Editing a minibinder against a YdhG-like domain-containing protein

The target is a YdhG-like domain-containing protein.

Target sequence: MGTVDDALADLPEPGRSCLRHVVAVARSVAPEATEGVSYGMPALKLDGKPLVGVVAAAKHLSIFPFSPAIVEAVAGRLDGYSLSKGTIRFTAEHPLPDSVVEEIVRRRLAEIRP

Starting binder sequence: DFFFFSFLTREEAKELADILEKRIRRLGGLTEEVKDAIQQVRDTAESIKYDDDIDELVQILLKFLYKQLIEVIKNQ

Modelled complex:
Amino acid sequence: MGTVDDALADLPEPGRSCLRHVVAVARSVAPEATEGVSYGMPALKLDGKPLVGVVAAAKHLSIFPFSPAIVEAVAGRLDGYSLSKGTIRFTAEHPLPDSVVEEIVRRRLAEIRP
Amino acid sequence: DFFFFSFLTREEAKELADILEKRIRRLGGLTEEVKDAIQQVRDTAESIKYDDDIDELVQILLKFLYKQLIEVIKNQ
């Protein structure tokens, strides 16, 4: 069990399962990534750099691509979601499409290993 | 922990990050992760000029930087 999975285990449902699924999709795209902590949050890491981070807040879930360019690149596929410069917000009731999570991770991989 | 970072403007967030960087560097705590966090604040604050709300990631990064400064001070 990794540090991200341990952090998610403490969350109430349905957010726990929702974030576990996001992480599972991310790991499927980046199987070499390790679980860790970046900037005090649970994050997948590659080559010592943060790949993606996730948090659960009181009213939403967030994924952080650690790249404003990536948020901008996927924004057209996220109509109906709350976005800001470095943050993509969602809920278990309105989860991110798997294909968007995959694109985020692919783009972040290319930034870390150009 | 209670943080007021959500009320900062884009420019205030960048200024705070610069202040924290300077203080951490002076005390010998400028790790690669701290340097990366500073750059993330700069990139994220600069990219969306018309957004009134400070980004959730920027708030997390500023909280991280503040905690790093406190840790470095404690280790003096």
């Amino acid at each position: 069990m990794g540090t991200v999975d341990d952090a998610l285990a403490d969350l109430p449902e349905p957010g726990r399962s929702c974030l576990r699924h996001v992480v599972a999709v991310a790991r499927s795209v980046a199987p070499e990534a390790t679980e860790g902590v970046s900037y005090g949050m649970p994050a997948l890491k590659l080559d010592g750099k943060p790949l993606v981070g996730v948090v659960a807040a009181a009213k939403h879930l967030s994924i952080f691509p650690f790249s404003p360019a990536i948020v901008e690149a996927v924004a057209g596929r996220l109509d109906g979601y709350s976005l800001s410069k470095g943050t993509i917000r969602f809920t278990a009731e309105h989860p991110l499409p798997d294909s968007v999570v995959e694109e985020i991770v692919r783009r972040r991989l290319a930034e870390i290993r150009p | 922990d209670f943080f007021f970072f959500s009320f900062l403007t884009r420019e205030e967030a960048k200024e705070l990050a610069d202040i924290l960087e300077k203080r951490i560097r002076r005390l010998g705590g400028l790790t690669e992760e701290v340097k990366d966090a500073i750059q993330q604040v700069r990139d994220t604050a600069e990219s969306i000029k018309y957004d009134d709300d400070i980004d959730e990631l920027v708030q997390i990064l500023l909280k991280f930087l503040y905690k790093q400064l406190i840790e470095v001070i404690k280790n003096q």

All structures and binding effects described here, however plausible, are computed predictions rather than measurements.

Trial 1. In the binder's second helix, Thr44 rests against target Lys85 and Ser47 grazes target Pro68. How do T44I and S47L together affect the thermodynamic favourability of binding?

Result: It is predicted to go up, and both edits are kept. Leu47 lies against target Pro68 and Lys85, while Ile44 only brushes these and Gly86. Binder Gln40 leaves target Phe66 and hydrogen-bonds to target Tyr39. Leucine plausibly suits the proline ring and lysine's hydrocarbon stem, though neither edit is tested alone.

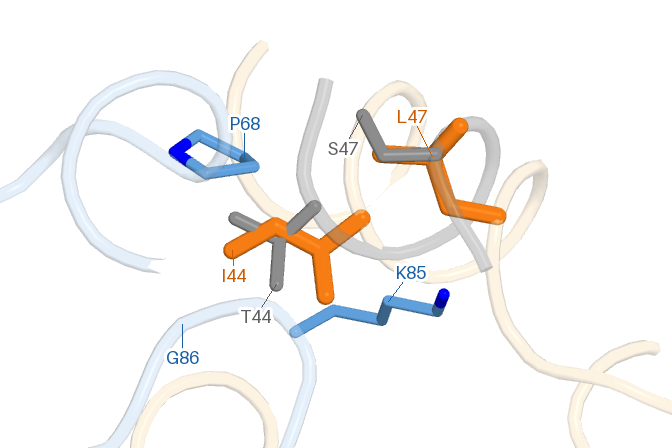
T44I and S47L near target Pro68, Lys85 and Gly86, with old side chains gray, new ones orange and target residues blue. Throughout, dashed lines are the polar contacts of just the one model drawn; a bond that most other predictions lack is treated as absent in the text.

Trial 2. On the same helix, binder Glu33 lies against target Tyr39 and hydrogen-bonds to its backbone, and binder Gln40 also bonds to that tyrosine. Is E33A with Q40F likely to strengthen binding?

Result: No, predicted binding is much weaker. Phe40 meets target Tyr39 and Phe66, but Ala33 hardly reaches the tyrosine. The added aromatic contact apparently cannot make up for the lost hydrogen bonds.

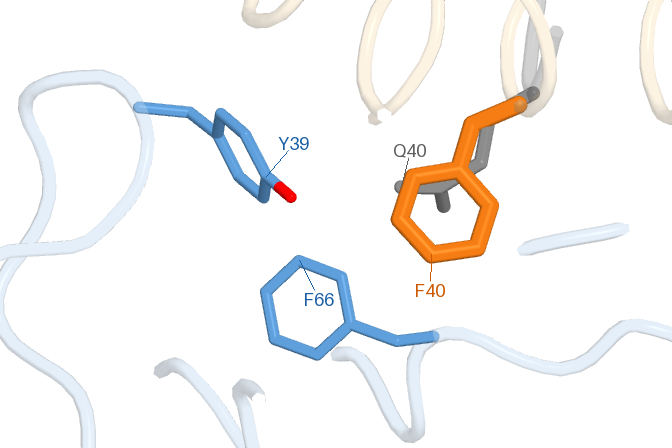
Q40F beside target Tyr39 and Phe66.

Trial 3. Binder Ala37 touches target Tyr39. Leu57, in the binder's third helix, nestles against target Phe64, Phe66 and Gly86, its backbone hydrogen-bonding to Thr87. True or false: compared with the best design so far, A37N with L57Q changes binding very little.

Result: False; predicted binding deteriorates sharply, and no reliable bound arrangement emerges. Both edits put polar amides beside aromatic rings, where shedding water may go unrewarded.

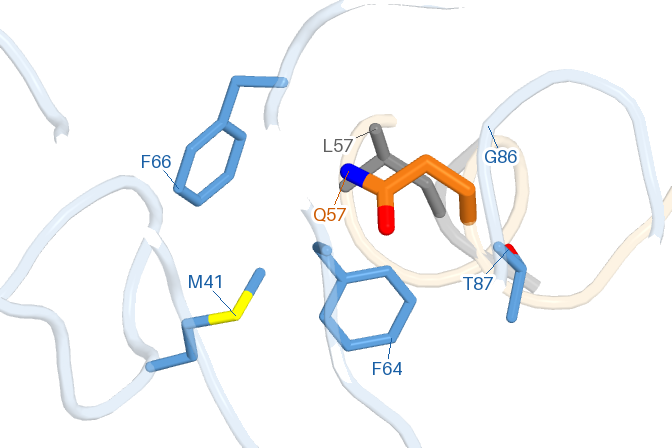
L57Q overlaid on the earlier pose, near target Phe64, Phe66 and Thr87.

Trial 4. Binder Gln40 hydrogen-bonds to target Tyr39, and Ile48, in a binder loop, skims target Lys85. What do Q40P and I48Y do to the favourability of binding?

Result: It is predicted to fall steeply, leaving the binder's placement uncertain. Proline lacks a backbone amide hydrogen and may disrupt the second helix, although the bulky tyrosine could also contribute.

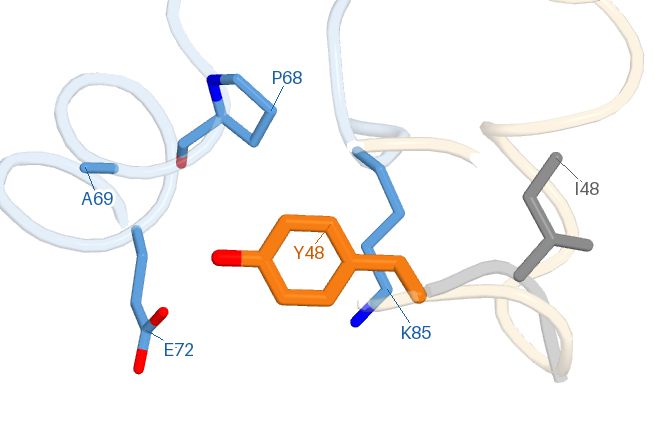
I48Y overlaid on the earlier pose, near target Pro68, Ala69, Glu72 and Lys85.

Trial 5. Binder Leu57 sits against target Phe64, Phe66 and Gly86. Is L57R likely to strengthen binding?

Result: No, it is expected to weaken binding greatly, and the complex cannot be modelled with confidence. A long, charged side chain is probably costly to bury on this hydrophobic patch.

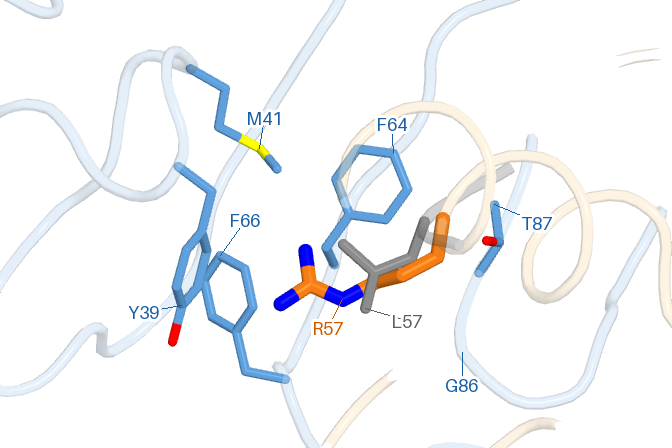
L57R overlaid on the earlier pose, near target Met41, Phe64 and Phe66.

Trial 6. The binder's Leu61 and its own Phe64, both in the third helix, lean on target Tyr39. True or false: L61M with F64I leaves binding close to that of the best design so far.

Result: False; computed binding is far poorer. Both new residues still touch target Tyr39, as binder Asp36 now does, and Met61 also reaches target Phe66. However, binder Gln40 loses its hydrogen bond to the tyrosine, and binder Leu57 leaves target Gly86. Shape may matter here as well as hydrophobicity.

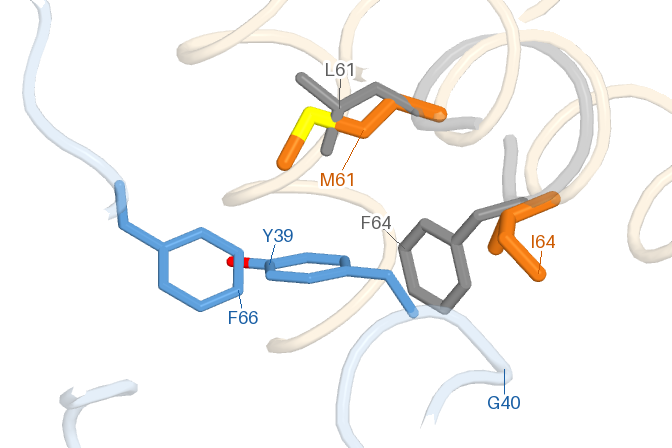
L61M and F64I near target Tyr39, Gly40 and Phe66.

Trial 7. Glu56, in the binder's third helix, hydrogen-bonds to target His60 and Ser62, forms a salt bridge with target Arg89, and touches target Phe64 and Thr87. Binder Phe64 meets target Tyr39. How does the favourability of binding respond to E56A with F64M?

Result: It drops greatly in the prediction, with no dependable pose. Alanine cannot make glutamate's polar interactions, a likely cause, though losing the binder's aromatic ring may add to the damage.

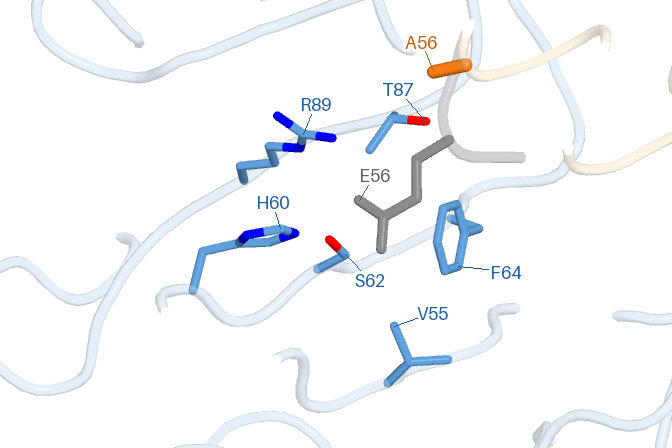
E56A overlaid on the earlier pose, near target His60, Ser62 and Arg89.

Trial 8. Binder Leu57 contacts the rings of target Phe64 and Phe66. Is L57Q on its own likely to strengthen binding?

Result: No, predicted binding is far weaker, and the binder's position is unresolved. This edit alone is enough for a loss like that in trial 3, which leaves the effect of A37N unknown. Together with L57R, it suggests that these rings need a nonpolar partner.

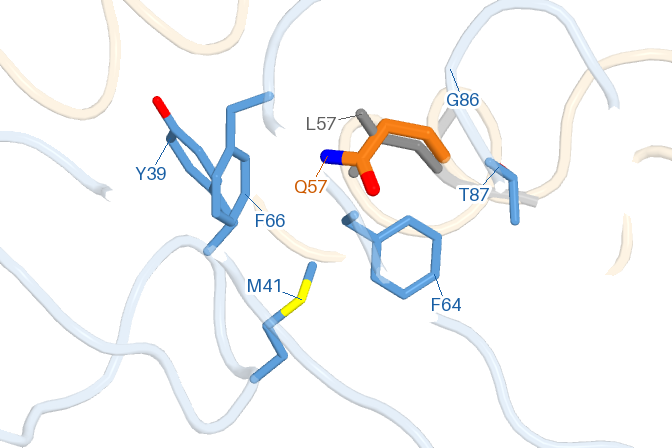
L57Q among target Tyr39, Met41, Phe64 and Phe66.

Trial 9. Binder Ile48 makes only glancing contact with target Lys85. True or false: relative to the best design so far, I48M makes little difference to binding.

Result: False; predicted binding improves, and Met48 is carried forward with Ile44 and Leu47. Methionine also just grazes the lysine, while binder Asp55 and Leu57 no longer press against target Ser84 and Gly86, respectively. The contacts do not explain the gain.

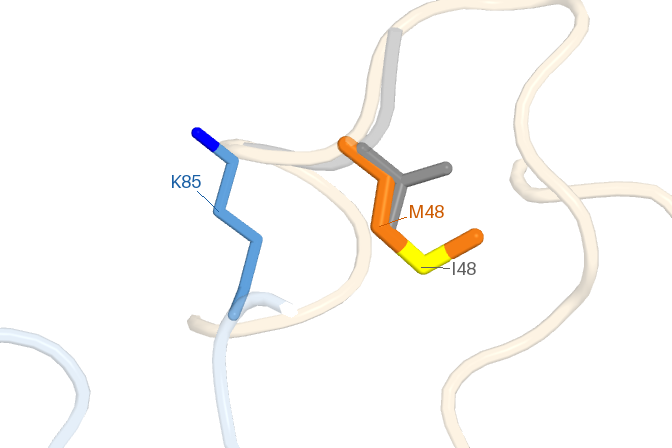
I48M beside target Lys85.

Trial 10. Binder Met48 now brushes target Lys85. How is the thermodynamic favourability of binding affected by M48Q?

Result: It is computed to go down. Gln48 keeps the faint contact, binder Gln40 settles against target Tyr39, and binder Leu57 regains target Gly86. These changes do not account for the loss; the loop may prefer a side chain that is both flexible and nonpolar.

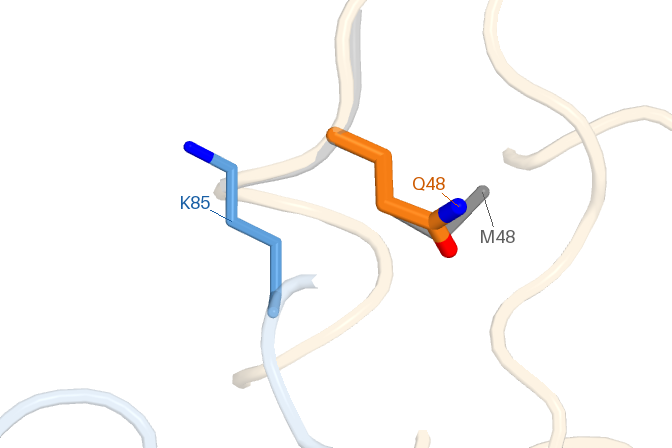
M48Q beside target Lys85.

Trial 11. Binder Ala37 sits against target Tyr39, while binder Glu56 bonds to target His60, Ser62 and Arg89. Are A37I and E56S together likely to tighten binding?

Result: No, they are predicted to weaken it severely, and no trustworthy pose is found. Serine is probably too short to span glutamate's partners, and isoleucine may crowd the tyrosine. Either could be responsible.

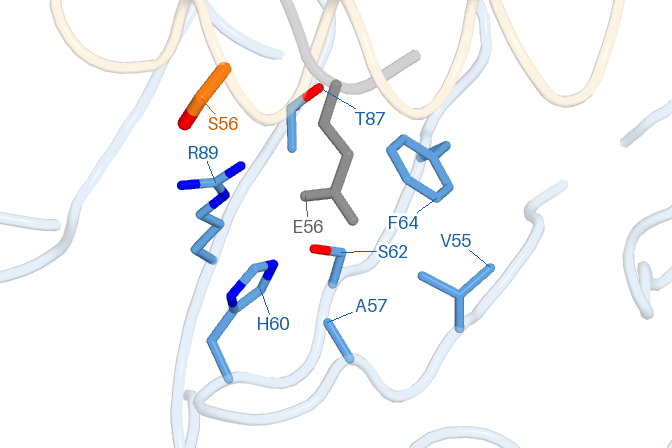
E56S overlaid on the earlier pose, near target His60, Ser62 and Arg89.

Trial 12. Lys35, in the binder's second helix, has no lasting contact with the target. True or false: compared with the best design so far, K35R changes binding very little.

Result: True; predicted binding is about the same, and Lys35 stays. Arginine likewise finds no steady partner on the target, so exchanging one positive residue for another presumably leaves the interface undisturbed.

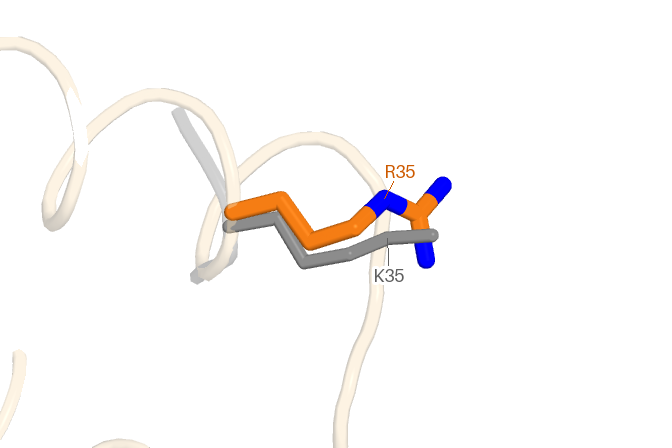
K35R, with no target residue near enough to be drawn.

Trial 13. Binder Met48 skims target Lys85, and binder Glu56 links target His60, Ser62 and Arg89. What happens to the favourability of binding with M48D and E56H?

Result: It goes far down in the prediction. Asp48 hardly meets the lysine despite their opposite charges. His56 stays against target Phe64 and Thr87 but makes neither the hydrogen bonds nor the salt bridge. That loss probably matters, although the loop edit may share the blame.

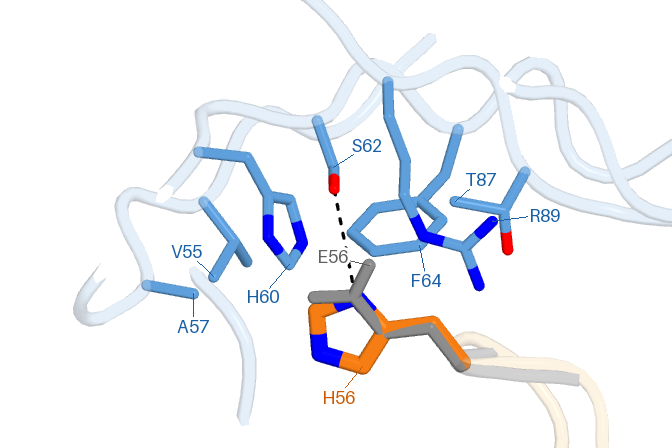
E56H near target His60, Ser62, Phe64, Thr87 and Arg89.

Trial 14. Binder Glu33 hydrogen-bonds to the backbone of target Tyr39, and binder Glu56 pairs with target Arg89. Is E33M with E56K likely to strengthen binding?

Result: No, modelled binding is much weaker, with no clear docking position. Lysine would bring a positive charge near the arginine, probably repelling it, and methionine is a poor substitute in a hydrogen bond.

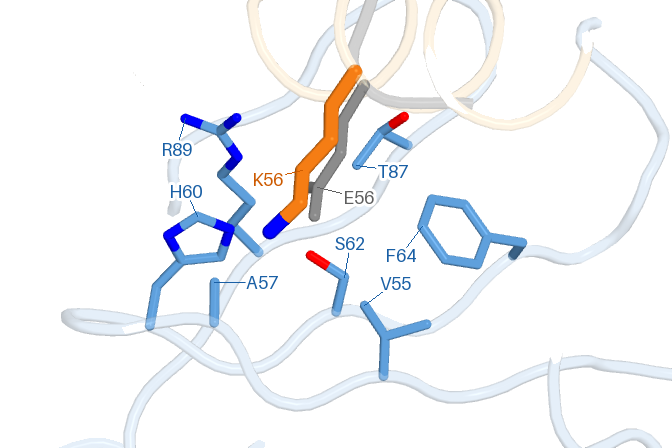
E56K overlaid on the earlier pose, near target His60, Ser62 and Arg89.

Trial 15. Binder Leu47 lies across target Pro68 and Lys85, and binder Met48 lightly touches that lysine. True or false: with L47S and M48E, binding stays much as in the best design so far.

Result: False; a large deterioration is predicted. Ser47 retains target Lys85 but loses Pro68, and Glu48 finds no stable target contact, though binder Leu57 regains target Gly86. Uncovering the proline is a plausible cost, consistent with trial 1, but replacing Met48 may hurt too.

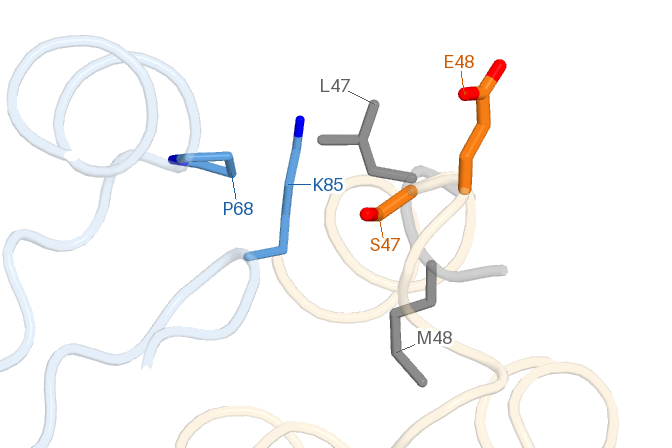
L47S and M48E near target Pro68 and Lys85.

Trial 16. Binder Glu56 bonds to target His60, Ser62 and Arg89. One turn along, binder Ile60 fits against target Met41 and Phe64. How do E56N and I60V affect the favourability of binding?

Result: It is predicted to go down. Asn56 touches target Phe64 and Thr87 and hydrogen-bonds to Arg89, but loses His60, Ser62 and the salt bridge. The smaller Val60 keeps only target Met41. The surviving link to the arginine may explain why this loss is milder than in the other trials replacing Glu56.

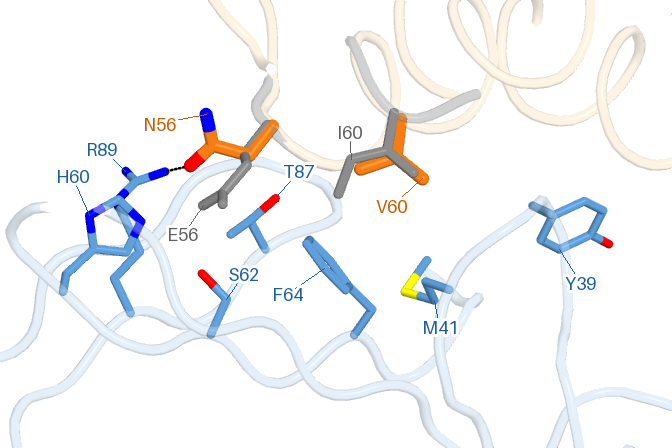
E56N and I60V near target Met41, His60, Ser62, Phe64 and Arg89.

Trial 17. Asp55, in a binder loop, hydrogen-bonds to target Ser84 and Thr87 and to the backbone of target Lys85 and Gly86. Binder Glu33 bonds to the backbone of target Tyr39. Is E33Q with D55S likely to improve binding?

Result: No, far weaker binding is expected, and the bound geometry is uncertain. Serine probably lacks the reach and charge to hold this target loop, though the effect of neutralising Glu33 cannot be separated out.

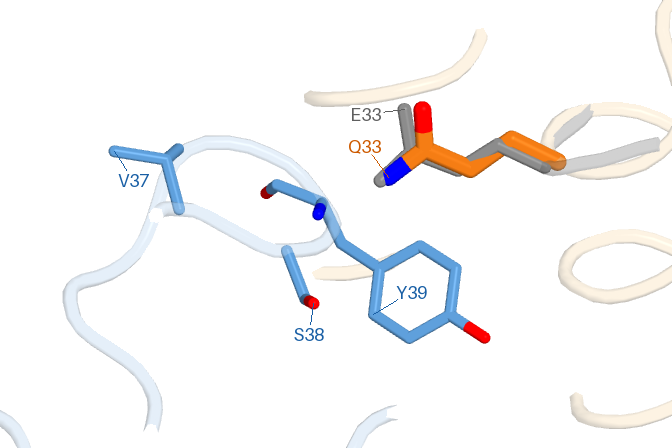
E33Q overlaid on the earlier pose, near target Val37, Ser38 and Tyr39.

Trial 18. Binder Asp55 bonds along the target loop from Ser84 to Thr87. True or false: compared with the best design so far, D55E changes binding very little.

Result: False; predicted binding deteriorates greatly. Glu55 still bonds to target Ser84, Gly86 and Thr87, but trades the backbone of Lys85 for that of Thr87. Binder Leu57 loses its own backbone bond to target Thr87, while binder Asp36 and Gln40 gain packing against target Tyr39. Since the charge is unchanged, the extra methylene probably upsets the fit between the loops.

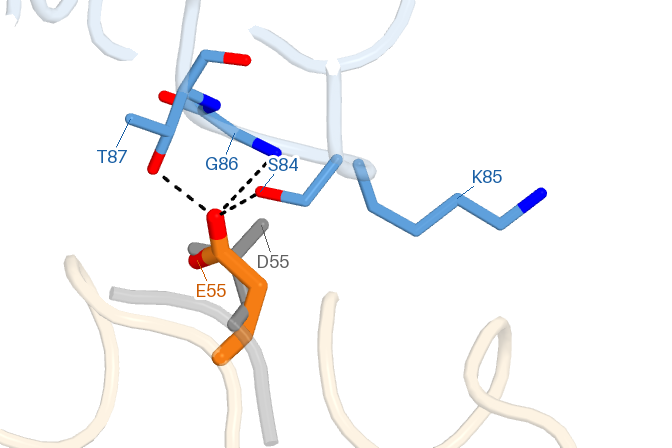
D55E beside target Ser84, Lys85, Gly86 and Thr87.

The best design overall comes from trial 9 and carries T44I, S47L and I48M. It is predicted to bind far better than the start, with a confidently modelled interface.

Final binder sequence: DFFFFSFLTREEAKELADILEKRIRRLGGLTEEVKDAIQQVRDIAELMKYDDDIDELVQILLKFLYKQLIEVIKNQ

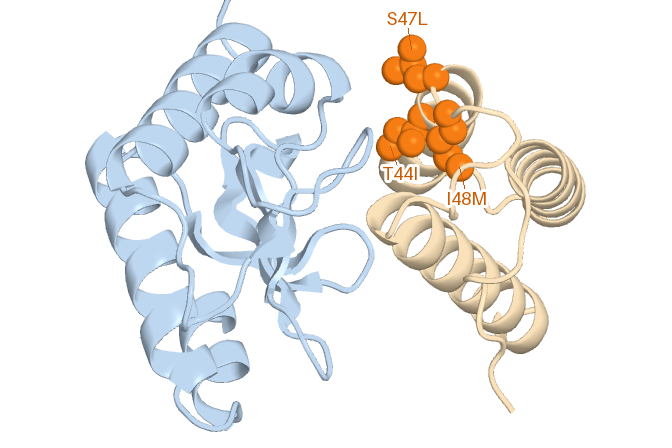
The final complex, with the target pale blue, the binder pale orange and side chains that differ from the start as orange spheres.

The predictions favour a binder with acidic anchors: a short aspartate at 55 for the target's Ser84 to Thr87 loop, and glutamate at 56 for target His60, Ser62 and Arg89. Beside these, they favour nonpolar Leu57 against target Phe64 and Phe66, and Ile60 against target Met41 and Phe64. Target Tyr39 is held by hydrogen bonds from binder Glu33 and Gln40 and by packing from binder Ala37, Leu61 and Phe64. Among all these binder positions, only 55 and 57 are tested singly, so their evidence is firmest.

Near target Pro68 and Lys85, the predictions prefer the binder's hydrophobic Ile44 and Leu47 as a pair, with methionine at 48. They argue against polar or charged replacements at binder positions 48 and 57, against removing either acidic anchor, and against proline within the second helix. Even lengthening Asp55 to glutamate carries a large predicted cost.